Reading a nanobody interface on an NlpC/P60 domain, one change at a time

The surface that this binder covers is a mixed one. Part of it is oily, built from the start of the target chain, a short helix and the edge of a strand. Around these lie charged side chains, both acidic and basic, and stretches of exposed backbone that can accept or donate hydrogen bonds. The target is an NlpC/P60 domain-containing protein from Mesorhizobium, and the sequence shown may be one domain of it. The binder is a nanobody, a single antibody domain that reaches its target mainly through three loops, CDR1, CDR2 and CDR3. The structures and binding effects described here are all computed; nothing was measured in a laboratory.

Target sequence: MNWAAPFVGIPDLSKGRSHAGADCWGLAMLVYREVKGLELPDYAAEYLSDRDHAEIGAIARREKAAARWRLVAEVKEFDLLLFVVARHDSHVGIHVGPGQMLHVVKDDHAKIGRYDAAPWAGRLVGAYRWVG
Starting nanobody sequence: EVQLVESGGGVVQPGGSLRLSCAASGSISSFRIPAWYRQAPGKQRELVALIFSSGIRKSADSVKGRFTISRVNAKDTVYLQMNSLRPEDTALYYCYMLKVEDNDANEYWGQGTLVTVSS

The predicted pose of the binder on its target:
Amino acid sequence: MNWAAPFVGIPDLSKGRSHAGADCWGLAMLVYREVKGLELPDYAAEYLSDRDHAEIGAIARREKAAARWRLVAEVKEFDLLLFVVARHDSHVGIHVGPGQMLHVVKDDHAKIGRYDAAPWAGRLVGAYRWVG
Amino acid sequence: EVQLVESGGGVVQPGGSLRLSCAASGSISSFRIPAWYRQAPGKQRELVALIFSSGIRKSADSVKGRFTISRVNAKDTVYLQMNSLRPEDTALYYCYMLKVEDNDANEYWGQGTLVTVSS
């Protein structure tokens, strides 16, 4: 079993941070807490709605987030994959293995999907590693 | 290196109960998502139950309401309480723990303990 399987099926919930429901950032927070024993910053107070996912990406790329996250050329397990969905809309997945990520999209449930195929392959901005 | 040793398996009649134990040779406080898996003859290994550090539990649908996983960090031990046992629960039961160092996820498995449910 890979570490990602226990999280499959968690339903999408805007600003959710638990096994009962999570959005894309909340899912990353949950994984890091449960698997790595690390508490990621909760950016919930820094966005107004579930459609403000672009703010998560911008926060991750800002100087504050950049000091705690390193852009990496070669992805490893747990690295965060950042995608642009629309001009002000972004998405985060957690790297599981080659071409695979754990993520949750709006109105769906957490699942392991491909980031090297449509719709995600052309939208990847970068991979980011926690450095603390 | 931490070793995981299961115990508590045996032969039991349908409807009976068993408690499996998994003792670690070192501290389990740094391990994540302790779990029990099982493998029946000719079948693939399947997850039975797991427990998150938060205390939240997940279990296979086939055992829900009958099996309960728990951990006692002070004893470096994980348990599986199995009630209302059925013949289809017959399998080799494995303890599993995960240890993550940076970006390396390392799996630890016990040797397995056999549970046989038959009249």

Residues are numbered sequentially along each chain, not by an antibody scheme. In the starting model, CDR2 of the binder sits over target residues P6, F7, H19 and E34, with F52 touching all four. CDR1 places R32 against E34 and V35 of the target helix. CDR3 brings V100 to V35 and F78, while N103 contacts K76, E77 and D79. The binder's Y37 and Y96 both rest on M1 of the target. Each design below is compared with the best design so far, which at the outset is this starting nanobody.

The first design carries L50Q, in CDR2, and its predicted binding is reduced. L50 rests on the target's P6, and Q50 still does. Elsewhere, the binder's I33 shifts from P6 to W3, and V100 loses its contact with V35. A likely reason is that glutamine's polar end suits the oily surface of P6 less well than leucine does. The starting nanobody remains the reference.

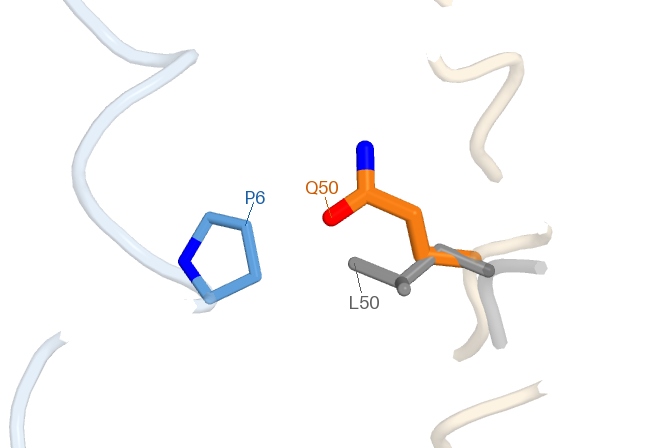
Close-up of L50Q, with the old side chain in gray, the new one in orange and target residue P6 in blue. In every panel, a dashed line is a polar contact in that particular model; a bond that most other predictions lack is treated as absent in the text.

Next comes V100L, in CDR3, and the predicted effect is strongly negative. V100 lies against V35 and F78 of the target. With leucine there, the model gives no dependable placement for the side chain, so its contacts cannot be read. Leucine is larger than valine, and the space here may not accommodate it. The change is dropped.

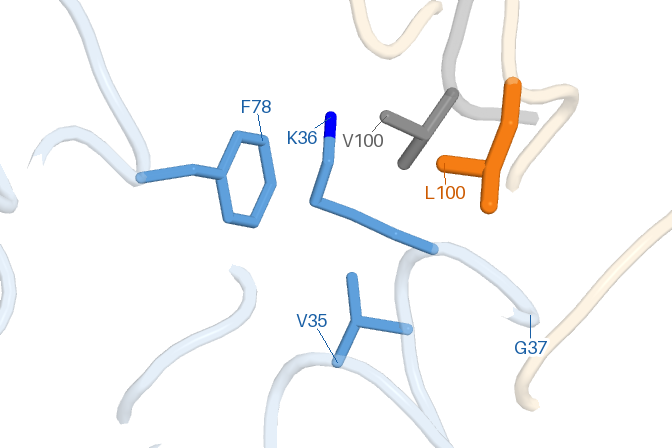
Close-up of V100L, the variant laid onto the earlier design's pose, with target residues V35, K36, G37 and F78.

The change P34L, in CDR1, gives a design whose predicted binding is improved. Neither P34 nor L34 holds a steady contact with the target, so any benefit must be indirect. Around it, I33 moves from P6 to W3, L47 settles on P6, and Y37 hydrogen-bonds to the backbone of N2, while S53 loses its hydrogen bonds to E34. Proline restricts the backbone and leucine does not, which may let the loop sit differently. P34L is carried forward.

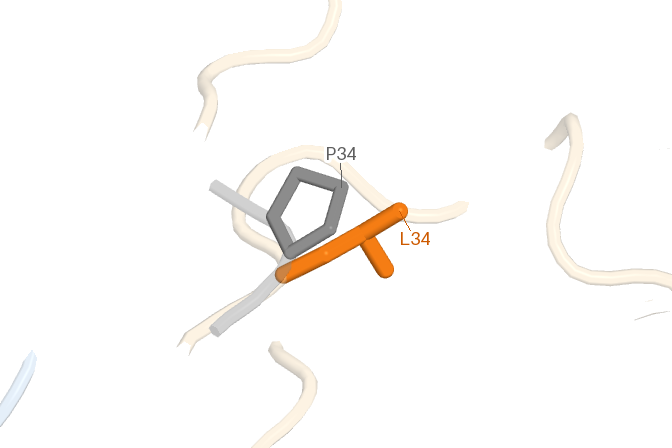
Close-up of P34L, where no target residue is close enough to be drawn.

On that new background, A105P is tried in CDR3, and the modelled interface deteriorates. A105 touches only F78 of the target, whereas P105 touches W3, E77 and F78. That local gain comes with a loss next door: N103 gives up K76, E77 and D79 and hydrogen-bonds to K36 instead. The stiffer proline may disturb this stretch of loop, at a cost greater than its added contact repays. A105 stays.

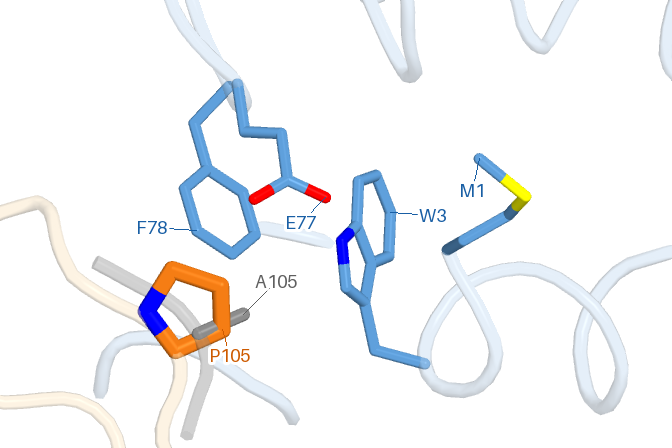
Close-up of A105P, with target residues M1, W3, E77 and F78.

K58D, in CDR2, underperforms in silico by a wide margin. In the best design so far, the side chain of K58 hydrogen-bonds to the backbone of P6 and to H19, and also lies against H19. For D58 the model offers no trustworthy position. Aspartate is shorter and carries the opposite charge, so it probably cannot take over lysine's role. K58 is kept.

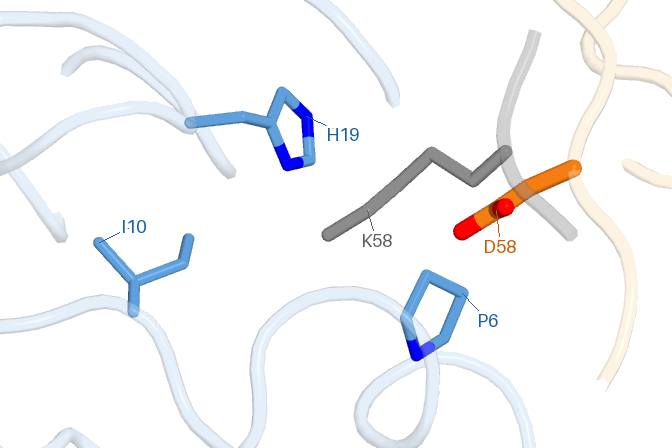
Close-up of K58D, with target residues P6, I10 and H19.

With N103G, in CDR3, predicted affinity falls sharply. The side chain of N103 hydrogen-bonds to D79 and to the backbone of E77, and it rests on K76. Glycine has no side chain to do any of this; what remains is a hydrogen bond from its own backbone to K36, replacing the one D102 had made. V100 also loses F78. The missing amide group is the simplest explanation. N103 is retained.

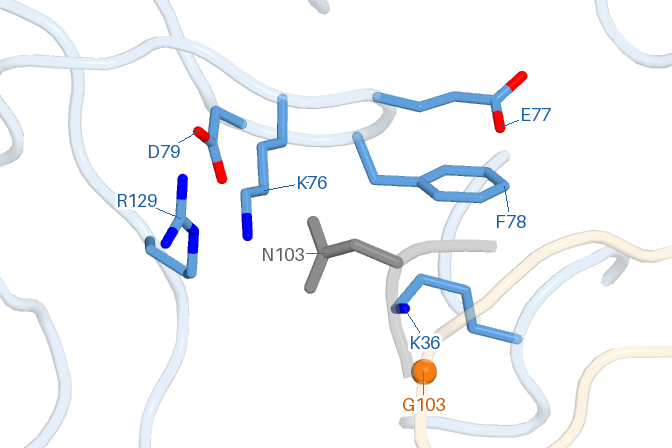
Close-up of N103G, with target residues K36, K76, E77, F78, D79 and R129.

Position 100 is then revisited with V100I, and again the predicted effect is strongly negative. I100 keeps V35 but loses F78, and nearby D102 loses its hydrogen bond to K36 while N103 loses its contacts with K76 and E77. Isoleucine, like leucine, is oily but larger than valine, so a limit on size would fit both results. V100 remains in place.

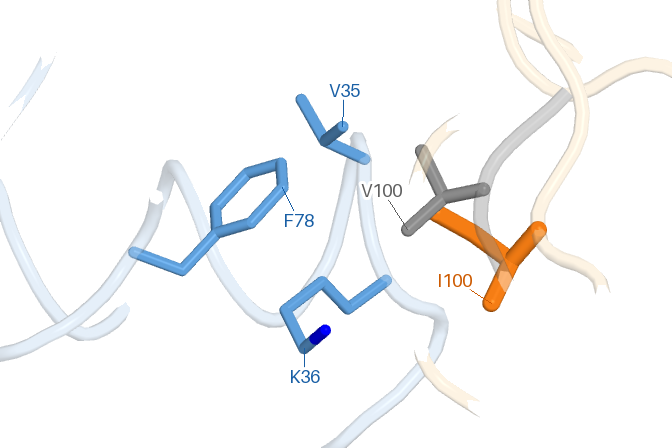
Close-up of V100I, with target residues V35, K36 and F78.

The change Y96S, in CDR3, outperforms the best design so far in silico. Y96 lies on N2 and hydrogen-bonds to the backbone of W3; S96 has no lasting contact with the target. In its absence the binder's Y37 rests on M1, and the side chain of E107 hydrogen-bonds to the backbone of M1, although I33 and L47 lose their contacts with W3 and P6. The smaller serine may make room for this rearrangement. Y96S joins P34L in the best design so far.

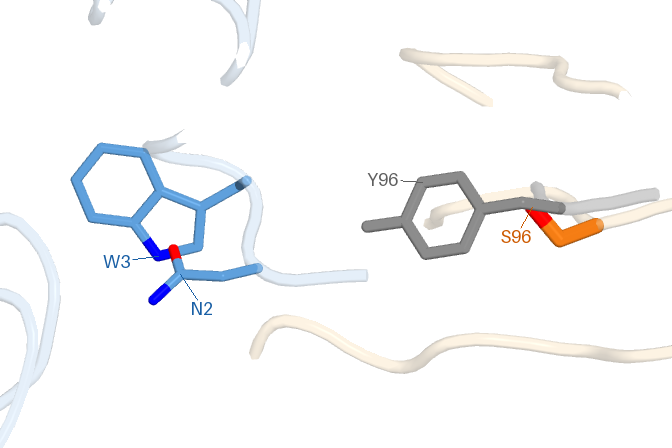
Close-up of Y96S, with target residues N2 and W3.

R32S, in CDR1, leaves predicted binding essentially unchanged. R32 hydrogen-bonds to the backbone of R33 and E34 and lies against V35. S32, though much smaller and uncharged, still touches V35 and hydrogen-bonds to its backbone. That replacement bond may be why so little is lost. With no gain to justify the change, R32 stays.

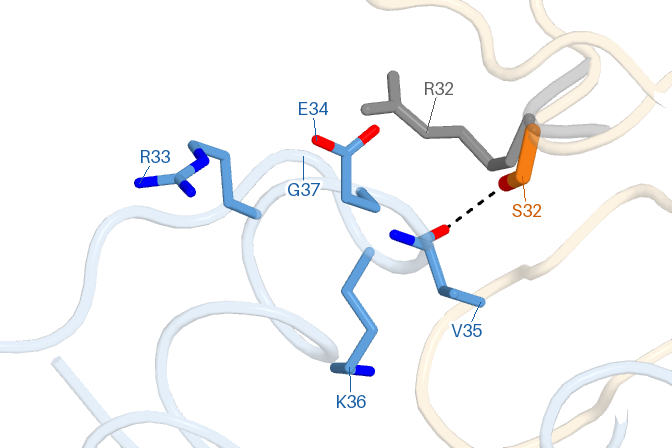
Close-up of R32S, with target residues R33, E34, V35, K36 and G37.

E107I, near the end of CDR3, sends predicted affinity down steeply. E107 lies against M1 and hydrogen-bonds to its backbone, and the model cannot place I107 with any confidence. Isoleucine could offer an oily surface to M1, but its side chain cannot form hydrogen bonds, which probably accounts for at least part of the loss. E107 is kept.

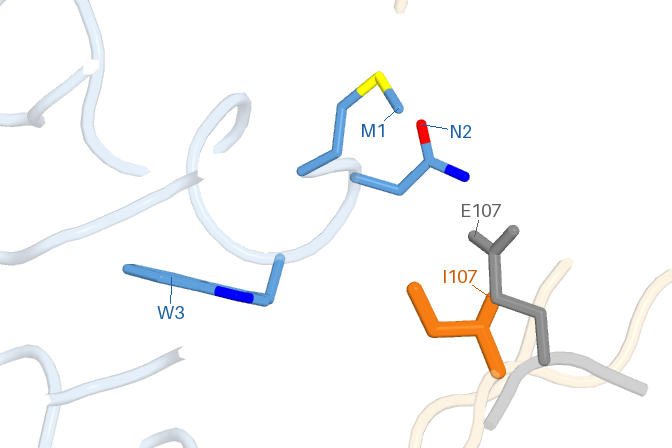
Close-up of E107I, with target residues M1, N2 and W3.

The change S53K, in CDR2, has a positive predicted effect. By this stage S53 makes only marginal contact with E34 of the target, and K53 makes no stable contact at all, so the listed contacts do not explain the improvement. One possibility is a general attraction between lysine's positive charge and the negative charge of nearby E34. S53K is carried forward with P34L and Y96S.

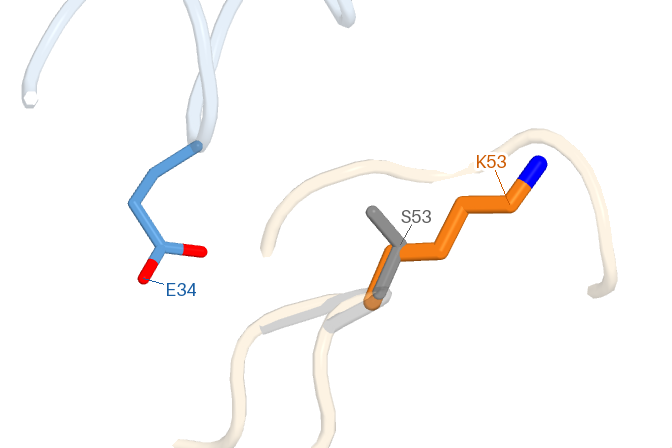
Close-up of S53K, with target residue E34.

N103D returns to CDR3, and predicted binding is reduced. D103 forms a salt bridge with K36, but the contacts of N103 with K76, E77 and D79 all go, as does the backbone hydrogen bond from D102 to K36. Aspartate is close to asparagine in size but negatively charged, and it would probably be repelled by the acidic E77 and D79. The new salt bridge does not make up the difference, and N103 stays.

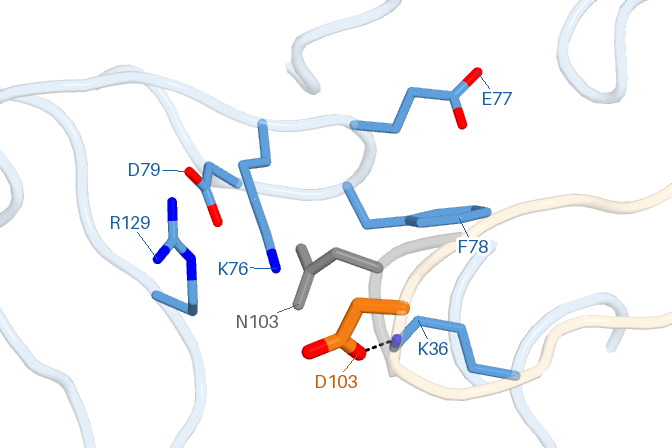
Close-up of N103D, with target residues K36, K76, E77, F78, D79 and R129.

F52V, in CDR2, makes the modelled interface much worse. F52 spans P6, F7, H19 and E34, while V52 reaches only P6. I33 and K58 pick up contacts with P6, but R32 loses its hydrogen bonds to the backbone of R33 and E34, and S54 loses the one to E34. Valine is probably too small to cover the same surface. F52 is retained.

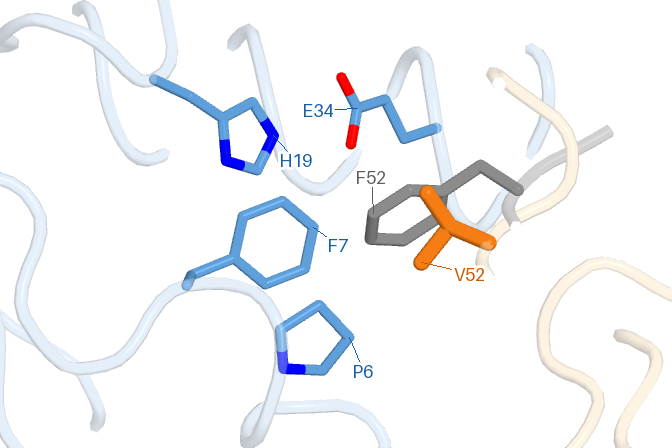
Close-up of F52V, with target residues P6, F7, H19 and E34.

The same position is tested with F52L, which also underperforms in silico, though by less than valine did. L52 keeps P6 and E34 but loses F7 and H19. Y37 leaves M1 for a hydrogen bond to N2, and N103 loses K76 and D79. Leucine is larger than valine but lacks phenylalanine's broad aromatic ring, which fits its intermediate result. F52 stays again.

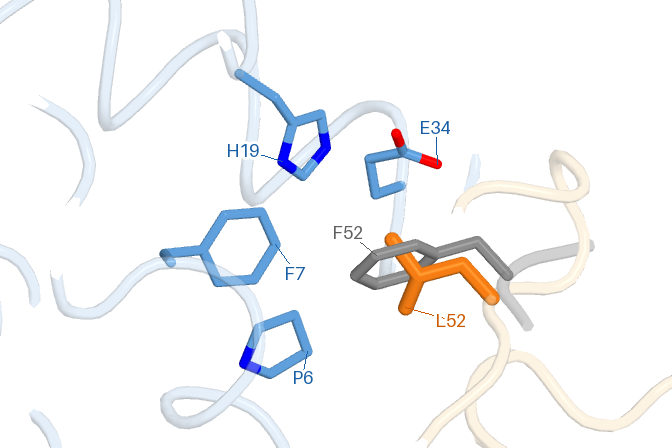
Close-up of F52L, with target residues P6, F7, H19 and E34.

For L98P, in CDR3, the predicted effect is strongly negative. L98 only grazes W3 and V35 of the target, and P98 has no reliable modelled position. So slight a contact cannot account for so large a drop; proline's restriction of the loop backbone is a plausible cause. L98 is kept.

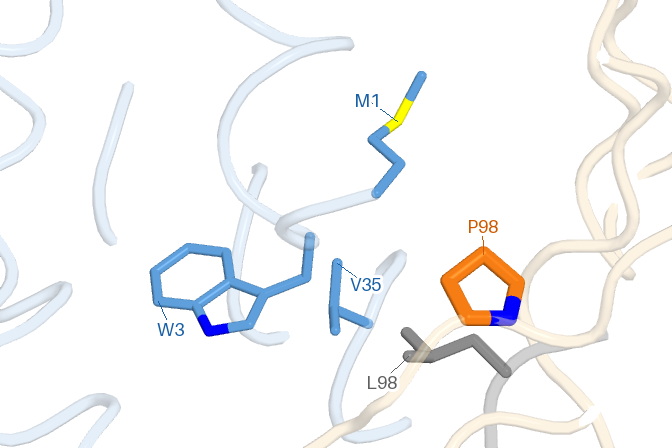
Close-up of L98P, the variant laid onto the earlier design's pose, with target residues M1, W3 and V35.

L34P puts the original proline back into CDR1 while keeping Y96S and S53K, and predicted affinity falls by a large amount. Neither side chain holds a steady contact with the target. With proline, however, R32 loses its hydrogen bonds to the backbone of R33 and E34, and K58 loses the one to H19. As with P34L, the influence appears to run through the shape of the loop. L34 remains.

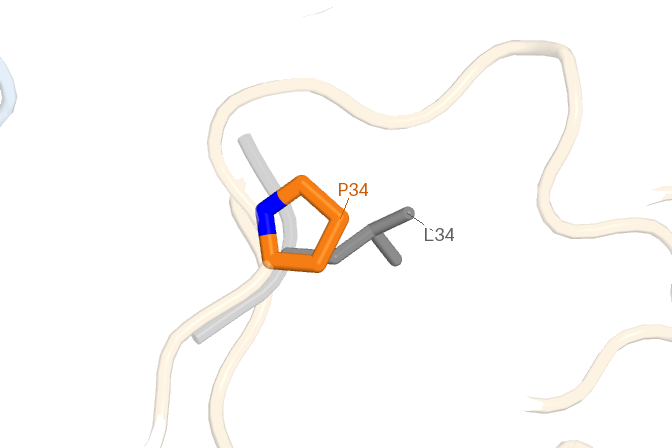
Close-up of L34P, where no target residue is close enough to be drawn.

The best design overall therefore combines P34L, Y96S and S53K. Its predicted binding is far better than that of the starting nanobody, and its interface is modelled with confidence.

Final nanobody sequence: EVQLVESGGGVVQPGGSLRLSCAASGSISSFRILAWYRQAPGKQRELVALIFKSGIRKSADSVKGRFTISRVNAKDTVYLQMNSLRPEDTALYYCSMLKVEDNDANEYWGQGTLVTVSS

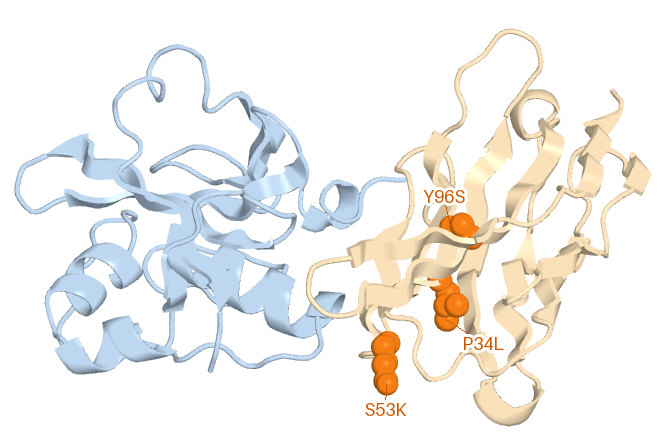
The whole final complex, with the target in pale blue, the binder in pale orange and the side chains that differ from the start shown as orange spheres.

What does this target want from a binder? Over P6, F7, H19 and E34, the predictions favor a broad aromatic side chain at position 52, with leucine and valine progressively poorer, and an oily leucine rather than glutamine at 50. Beside them, lysine at 58 suits H19 and the backbone of P6, and aspartate does not. Against V35 and F78, position 100 favors valine; the two larger oily side chains tried there both fare much worse. Near K76, E77 and D79, position 103 favors a neutral side chain that can hydrogen-bond, since both glycine and aspartate lose those contacts. At the start of the target chain, glutamate at 107 is favored over isoleucine, and serine at 96 over tyrosine. Position 32 is more tolerant, with arginine and serine predicted to be about equal.

Two further preferences are less easily read from contacts. Lysine at 53 is favored over serine, perhaps because of the charge on E34. Proline is disfavored at 34, 98 and 105, most likely because it constrains the loops. The broader lesson is that a new contact is not always a gain: P105 touches more of the target and D103 forms a salt bridge, yet both are predicted to weaken binding as neighboring contacts disappear.